The site on this glutaredoxin-like domain from Corynebacterium is crowded with carboxylates, among which lie an arginine, a tryptophan and a short, largely nonpolar stretch of strand. A binder has to cover this mixed surface while compensating for the water it displaces from charged groups.

Target sequence: MRRVELMVRESCGSCARVAEQIAPVVAKHGASLSLVDVDKAADPELAMEYGDRLPVVVIDGEEFACWEVDNEDLAAELR

Starting design, an 82-residue minibinder: SEEELIQQLQQEIRIQMRHIRRVLQRGGASEEIIEEVLEEVDEEVQELIEEVIDILPIEEVISAVKRMFNRIVRQIRRILRQ

This is the structural model for those sequences.
Amino acid sequence: MRRVELMVRESCGSCARVAEQIAPVVAKHGASLSLVDVDKAADPELAMEYGDRLPVVVIDGEEFACWEVDNEDLAAELR
Amino acid sequence: SEEELIQQLQQEIRIQMRHIRRVLQRGGASEEIIEEVLEEVDEEVQELIEEVIDILPIEEVISAVKRMFNRIVRQIRRILRQ
Repeated sequence: MRRVELMVRESCGSCARVAEQIAPVVAKHGASLSLVDVDKAADPELAMEYGDRLPVVVIDGEEFACWEVDNEDLAAELR
Repeated sequence: SEEELIQQLQQEIRIQMRHIRRVLQRGGASEEIIEEVLEEVDEEVQELIEEVIDILPIEEVISAVKRMFNRIVRQIRRILRQ
């Protein structure tokens, strides 16, 4: 099962919209979706790595896209 | 305003170019290769902007540039894994 994580922050105005946008594609392909708040996560490197480009889609630990996600690209990756 | 959106586009380009540099550095690319890649990416971004700036709203230009960068970064990561 592919693991999709959306890196987010409370101050991120678009993060909820992107989560809603990608959720149906992730579900259709039987992948899991988790929202990871980079400021609350145990790994301090997440805020350093992703904090200036939120939201960030990470698939199986590898960055896939930031800011804007093309659902056709995501679907292709999850096939 | 349009001026604010142009400044946003410029700032987002700078952030993504810095990100690409970091990805290449972590992947072990030489400084010479990094500069060549960044120059090629900058040219591709400018060509896209020139192609669409007079026919798309600025918000759509920004979105197209974001999508282009996502594809470029994914391509670079795939190359570095080989």

Binder helix 1 faces target Glu49, Asp52, Arg53 and Trp67, while helix 3 follows the target from Glu62 to Asp73. All structures and effects on binding described here are computed, not measured.

## Design 1

Ile15Phe, Arg67Ala and Arg77Glu give a variant predicted to bind far more weakly than the starting design, which remains the current lead. Originally, Ile15 rests against target Arg53 and Trp67, while Arg67 and Arg77 pair with target Glu68 and Glu63. The variant has no reliable predicted placement, but removing two cations and adding a carboxylate beside an acidic strand is probably unfavorable.

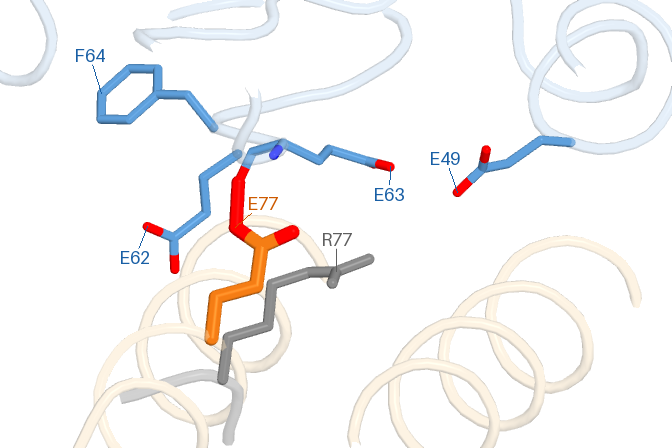
Arg77Glu near target Glu49, Glu62, Glu63 and Phe64, with the old side chain gray, the new one orange and target residues blue. Dashes in these pictures mark polar contacts in a single prediction; the text follows the consensus of the predictions, so the two can differ.

## Design 2

Gln16Tyr, Asn70Leu and Arg81Leu are together a large predicted loss for binding. In the lead, Gln16 touches target Trp67, Asn70 hydrogen-bonds to the backbone of target Cys66 and Glu68, and Arg81 pairs with target Glu62. The new binding geometry is uncertain, although a leucine side chain can supply neither of these polar interactions.

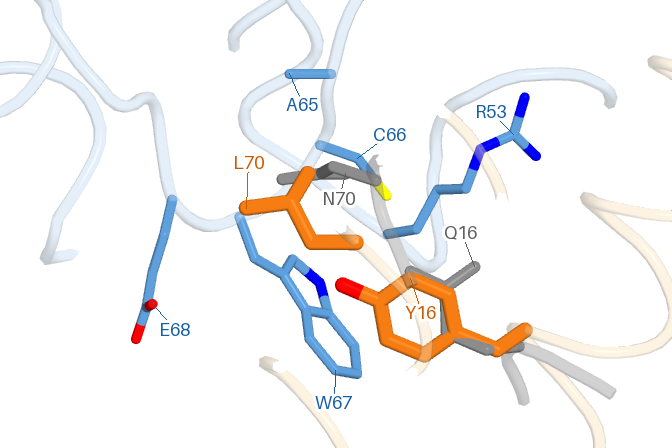
Asn70Leu and Gln16Tyr with target Arg53 and Ala65 to Glu68.

## Design 3

Predicted affinity with Arg74Met and Arg77Met is severely compromised. Arg74 lies against target Phe64, hydrogen-bonds to its backbone and pairs with target Asp73; Arg77 engages target Glu62 and Glu63. No dependable complex emerges, suggesting that long side chains without charge are insufficient at one or both positions.

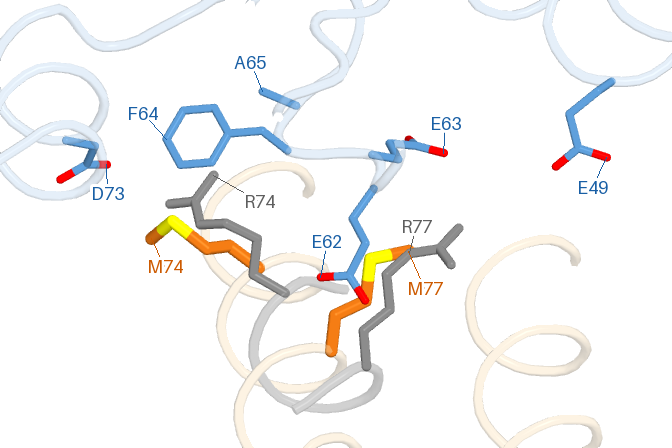
Arg74Met and Arg77Met with target Glu62, Glu63, Phe64 and Asp73.

## Design 4

Introduced into the binder, Glu12Asp and Met68His give an improved computed affinity, and this design becomes the current lead. The shorter Asp12 keeps both the charge and the contact with target Trp67. Position 68, on helix 3, has no persistent target contact before or after. The contacts do not explain the gain or show which replacement supplies it.

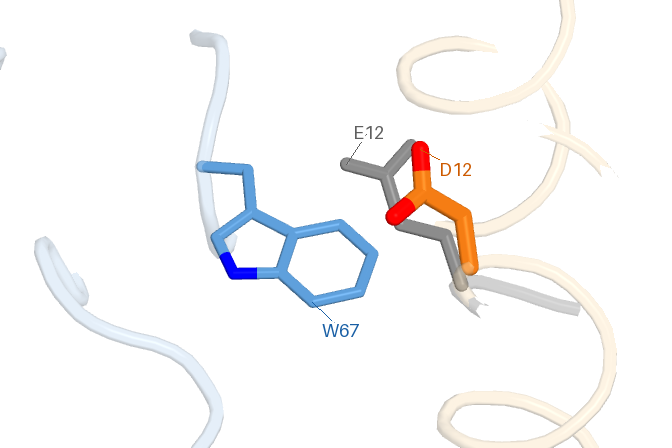
Glu12Asp beside target Trp67.

## Design 5

When Asp12Asn, Arg74Lys and Arg81Pro enter the current lead, modelled binding declines sharply. Asn12 still touches target Trp67. Lys74 stays against target Phe64 but loses the backbone hydrogen bond and the salt bridge to target Asp73, perhaps because one ammonium cannot span partners as a guanidinium does. Pro81 gives up target Glu62, and binder His19 loses a hydrogen bond to target Arg53.

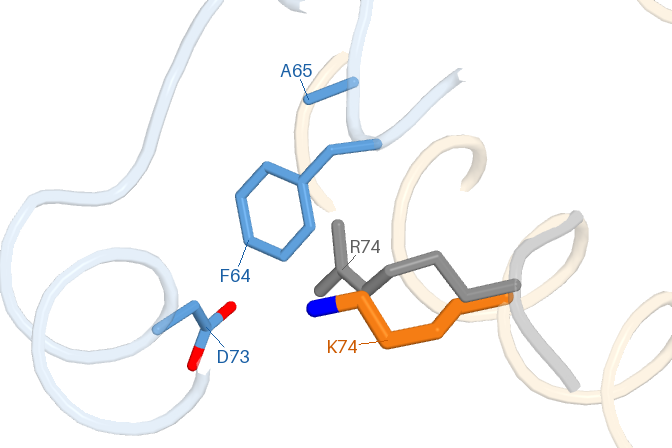
Arg74Lys with target Phe64, Ala65 and Asp73.

## Design 6

The His19Asp, Arg71Tyr variant is predicted to bind much more weakly than the current lead. Asp19 forms a salt bridge with target Arg53 but also approaches the like charge of target Glu63. Tyr71 abandons the salt bridges to target Asp70 and Asp73, and binder Lys66 and Arg67 lose contacts with target Glu68. One new ion pair apparently cannot offset these costs.

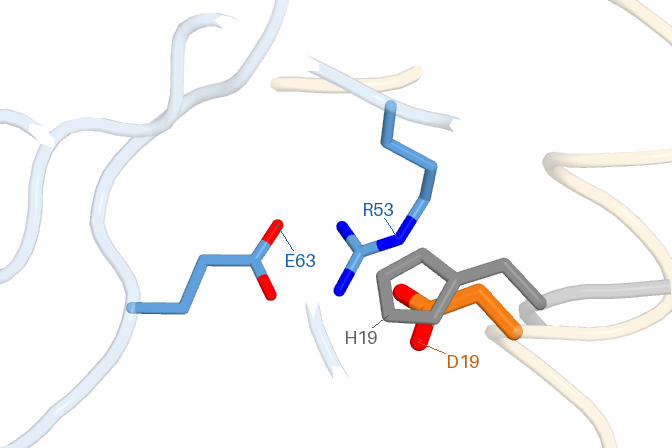
His19Asp with target Arg53 and Glu63.

## Design 7

Arg71His with Arg74Val is a major loss for predicted binding. The pair removes both arginines that engage target Asp73, along with their links to target Asp70 and Phe64. The binder cannot be placed with confidence; a mostly neutral histidine and a short valine are presumably poor partners for this acidic patch.

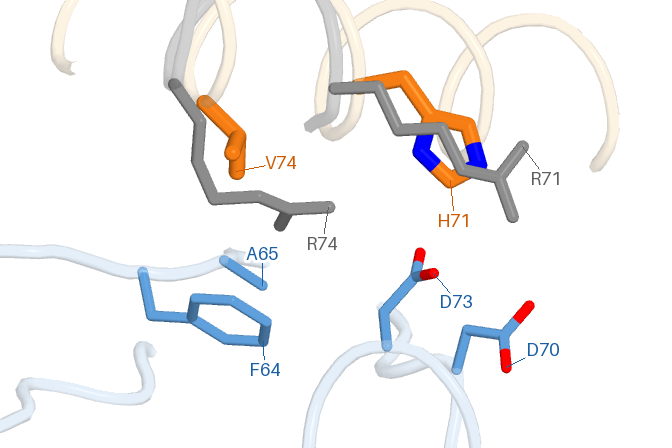
Arg74Val and Arg71His with target Phe64, Ala65, Asp70 and Asp73.

## Design 8

With Arg18Lys, Arg26Gln and Arg71Leu, computed affinity is heavily compromised. On helix 1, positions 18 and 26 lose their salt bridges to target Asp52 and Glu49, even though lysine retains the charge. Leu71 only grazes target Asp73, where arginine bridged two carboxylates. The lost ion pairs probably account for the decline, in unknown proportions.

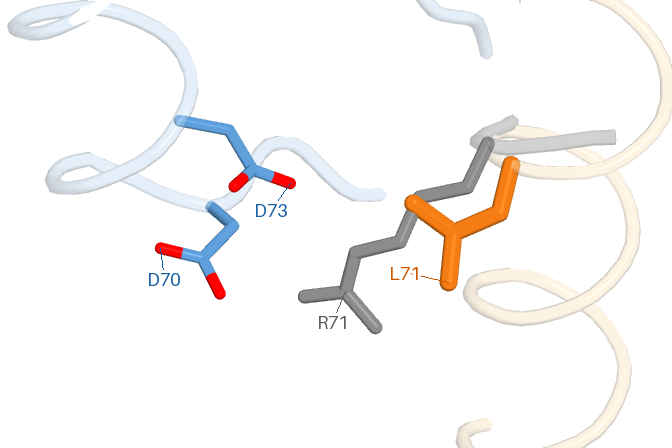
Arg71Leu with target Asp70 and Asp73.

## Design 9

Introducing Asp12Glu, Gln16Asn and Lys66Phe greatly reduces predicted affinity. Glu12 reverses an earlier replacement and still meets target Trp67, which the shortened Asn16 scarcely reaches. Phe66 keeps contact with target Trp67 and Glu68 but carries no charge, and binder Arg67 loses its salt bridge to that glutamate. Poorer charge compensation around this loop may contribute.

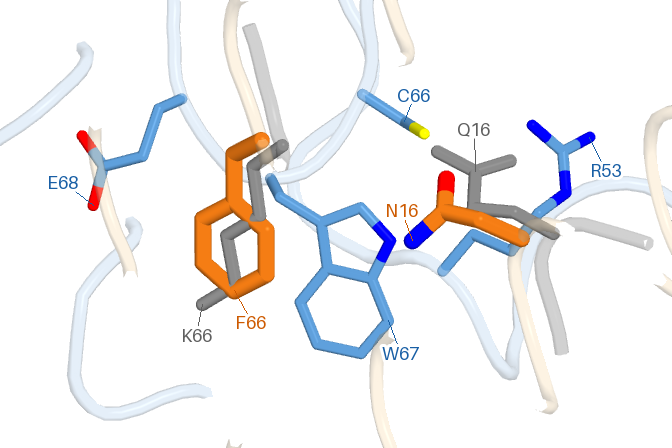
Lys66Phe and Gln16Asn with target Arg53, Cys66, Trp67 and Glu68.

## Design 10

When Asp12Trp and Arg18Asn are introduced, modelled binding falls steeply. Trp12 lies against target Trp67, as aspartate did, while Asn18 loses the salt bridge to target Asp52. Binder His19 and Arg67 also lose their polar bonds to target Arg53 and Glu68. Any benefit of aromatic packing seems too small to compensate.

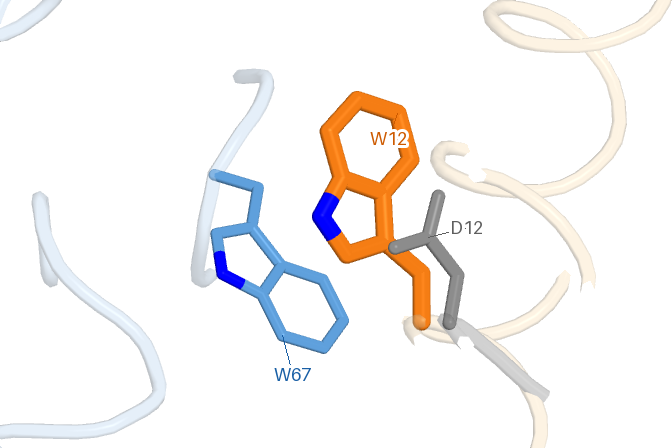
Asp12Trp beside target Trp67.

## Design 11

The Gly27Ala, Lys66Arg, Ile79Arg variant is predicted to bind more tightly, and it succeeds design 4 as the current lead. Arg66 preserves the packing against target Trp67 and Glu68 and adds a salt bridge to the latter. Elsewhere, binder Arg77 trades its salt bridge with target Glu63 for contact with Glu62, and binder His19 loses its hydrogen bond to target Arg53. The new ion pair is a plausible source of the gain, but it is not isolated: Ala27 and Arg79, without lasting target contacts, could act through helix stability or net charge.

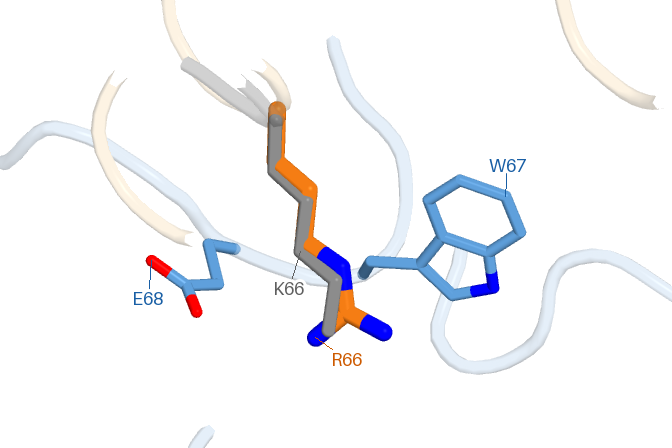
Lys66Arg with target Trp67 and Glu68.

## Design 12

Glu39Arg, Asp42Asn and Glu50Gln are together roughly binding-neutral in the prediction and are not retained. All lie on helix 2, with no stable target contact in either form. Making the binder more positive away from the interface appears to offer little.

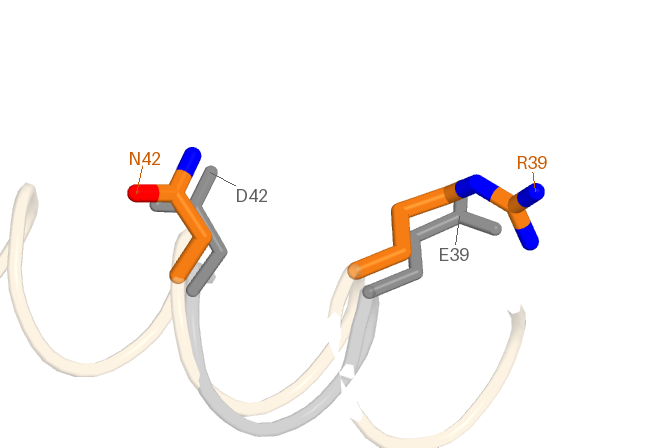
Glu39Arg and Asp42Asn, with no target residue near enough to draw.

## Design 13

Predicted affinity with Gln11Glu, Phe69Met and Gln75Ala is improved, making this the current lead. Position 11 is on helix 1 and the others are on helix 3, but none consistently touches the target before or after. Direct contacts leave the gain unexplained; an adjustment within the binder is one possibility.

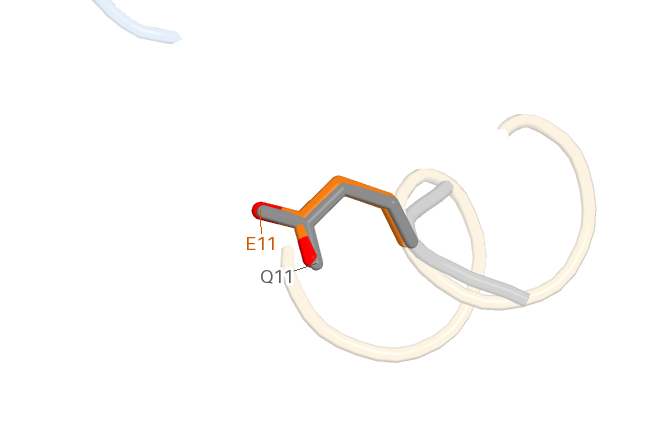
Gln11Glu, with no target residue in drawing range.

## Design 14

Introduced together, Glu11Gln, Gln25Arg and His68Ala leave computed affinity essentially conserved, and the lead is unchanged. None of the old or new side chains engages the target steadily. Glu11 and His68 may therefore be dispensable, although opposing effects could cancel.

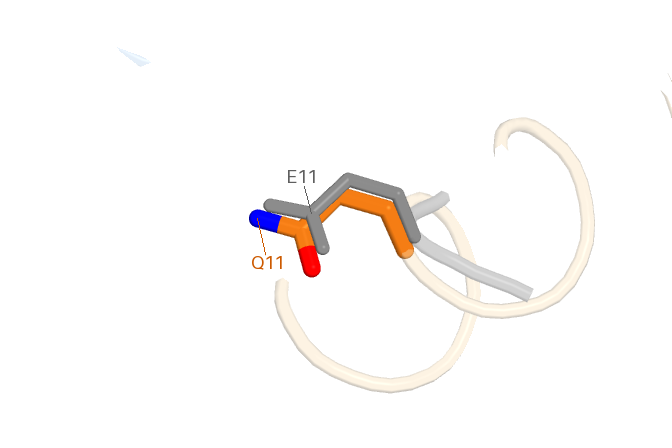
Glu11Gln, with no target residue close enough to show.

## Design 15

When Asp12Ile, Asn70His and Arg74Phe enter the current lead, predicted binding declines drastically. Asp12 formerly touched target Trp67, while Asn70 and Arg74 hydrogen-bonded to the target backbone at Phe64, Cys66 and Glu68. No trustworthy binding geometry results. The two rings probably cannot reproduce those bonds, and phenylalanine cannot form a salt bridge with target Asp73.

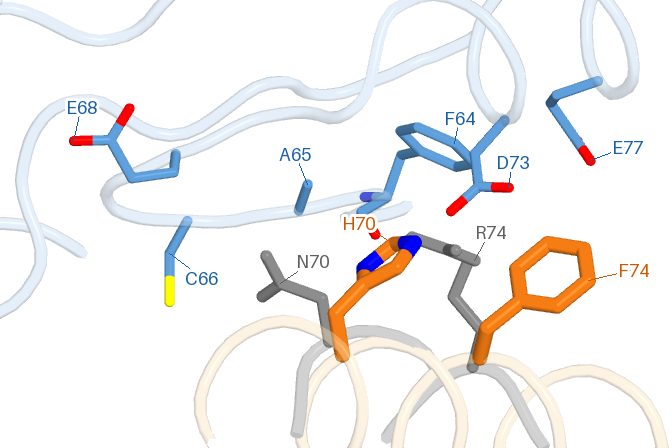
Asn70His and Arg74Phe with target Phe64, Ala65, Cys66, Glu68 and Asp73.

## Design 16

The Asp12Asn, Val52Ile, Arg79Ala variant is expected to bind about as well as the current lead and is not carried forward. Asn12 maintains the contact with target Trp67, and positions 52 and 79 remain without a regular target partner. This suggests that position 12 needs no charge, and that the decline in design 5 owes more to its two arginine replacements.

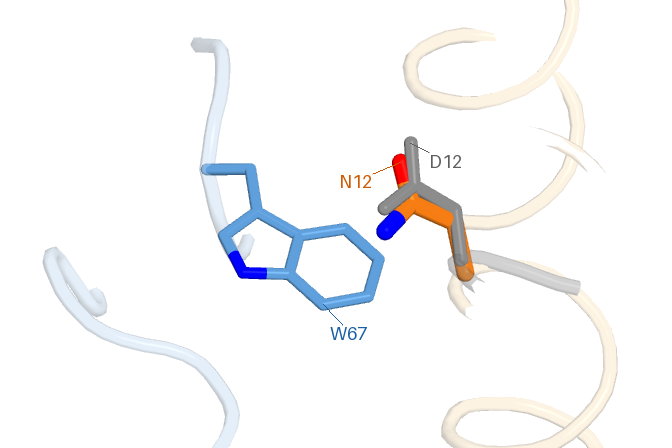
Asp12Asn beside target Trp67.

## Design 17

Asp12Ala, His19Trp and Arg66Leu amount to a large predicted loss for binding. Ala12 still touches target Trp67, and Trp19 extends beyond target Arg53 to Glu49 and Glu63. Leu66 keeps its packing but loses the salt bridge to target Glu68. That glutamate also loses its hydrogen bond from binder Ser63 and its salt bridge with binder Arg67, which pairs with target Asp70 instead. A covered carboxylate deprived of polar partners could outweigh the added packing.

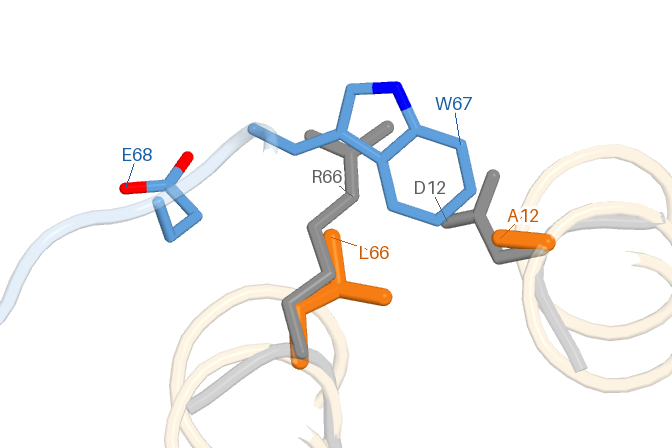
Arg66Leu and Asp12Ala with target Trp67 and Glu68.

## The final design and the preferences of the site

Design 13 is the best overall, with predicted binding far better than at the start. It carries Gln11Glu, Glu12Asp, Gly27Ala, Lys66Arg, Met68His, Phe69Met, Gln75Ala and Ile79Arg, and its interface is modelled with confidence.

Final sequence: SEEELIQQLQEDIRIQMRHIRRVLQRAGASEEIIEEVLEEVDEEVQELIEEVIDILPIEEVISAVRRHMNRIVRAIRRRLRQ

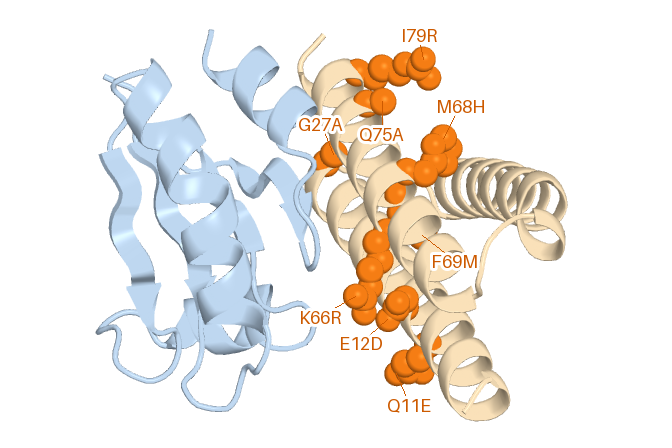
The final complex, with the target pale blue, the binder pale orange and side chains that differ from the start as orange spheres.

The predictions favor a helix 3 that presents arginines directly to the target's carboxylates: Arg66 and Arg67 to Glu68, Arg71 to Asp70 and Asp73, Arg74 to Asp73, and Arg77 and Arg81 near Glu62. Binder Asn70 and Arg74 supply hydrogen bonds to the target backbone, and Ser63 adds one to target Glu68. On helix 1, the favored arrangement places a short Asp or Asn at position 12, Ile15 and Gln16 against target Trp67, with His19 on target Arg53 and Arg26 paired with target Glu49.

Because replacements come in groups, these individual preferences are inferences. Taken together, the predictions argue against exchanging interfacial cations or Asn70 for hydrophobic or aromatic residues, placing carboxylates near target Glu63, or assuming that lysine can stand in for arginine. They favor positive charge where it can reach a specific partner on the target.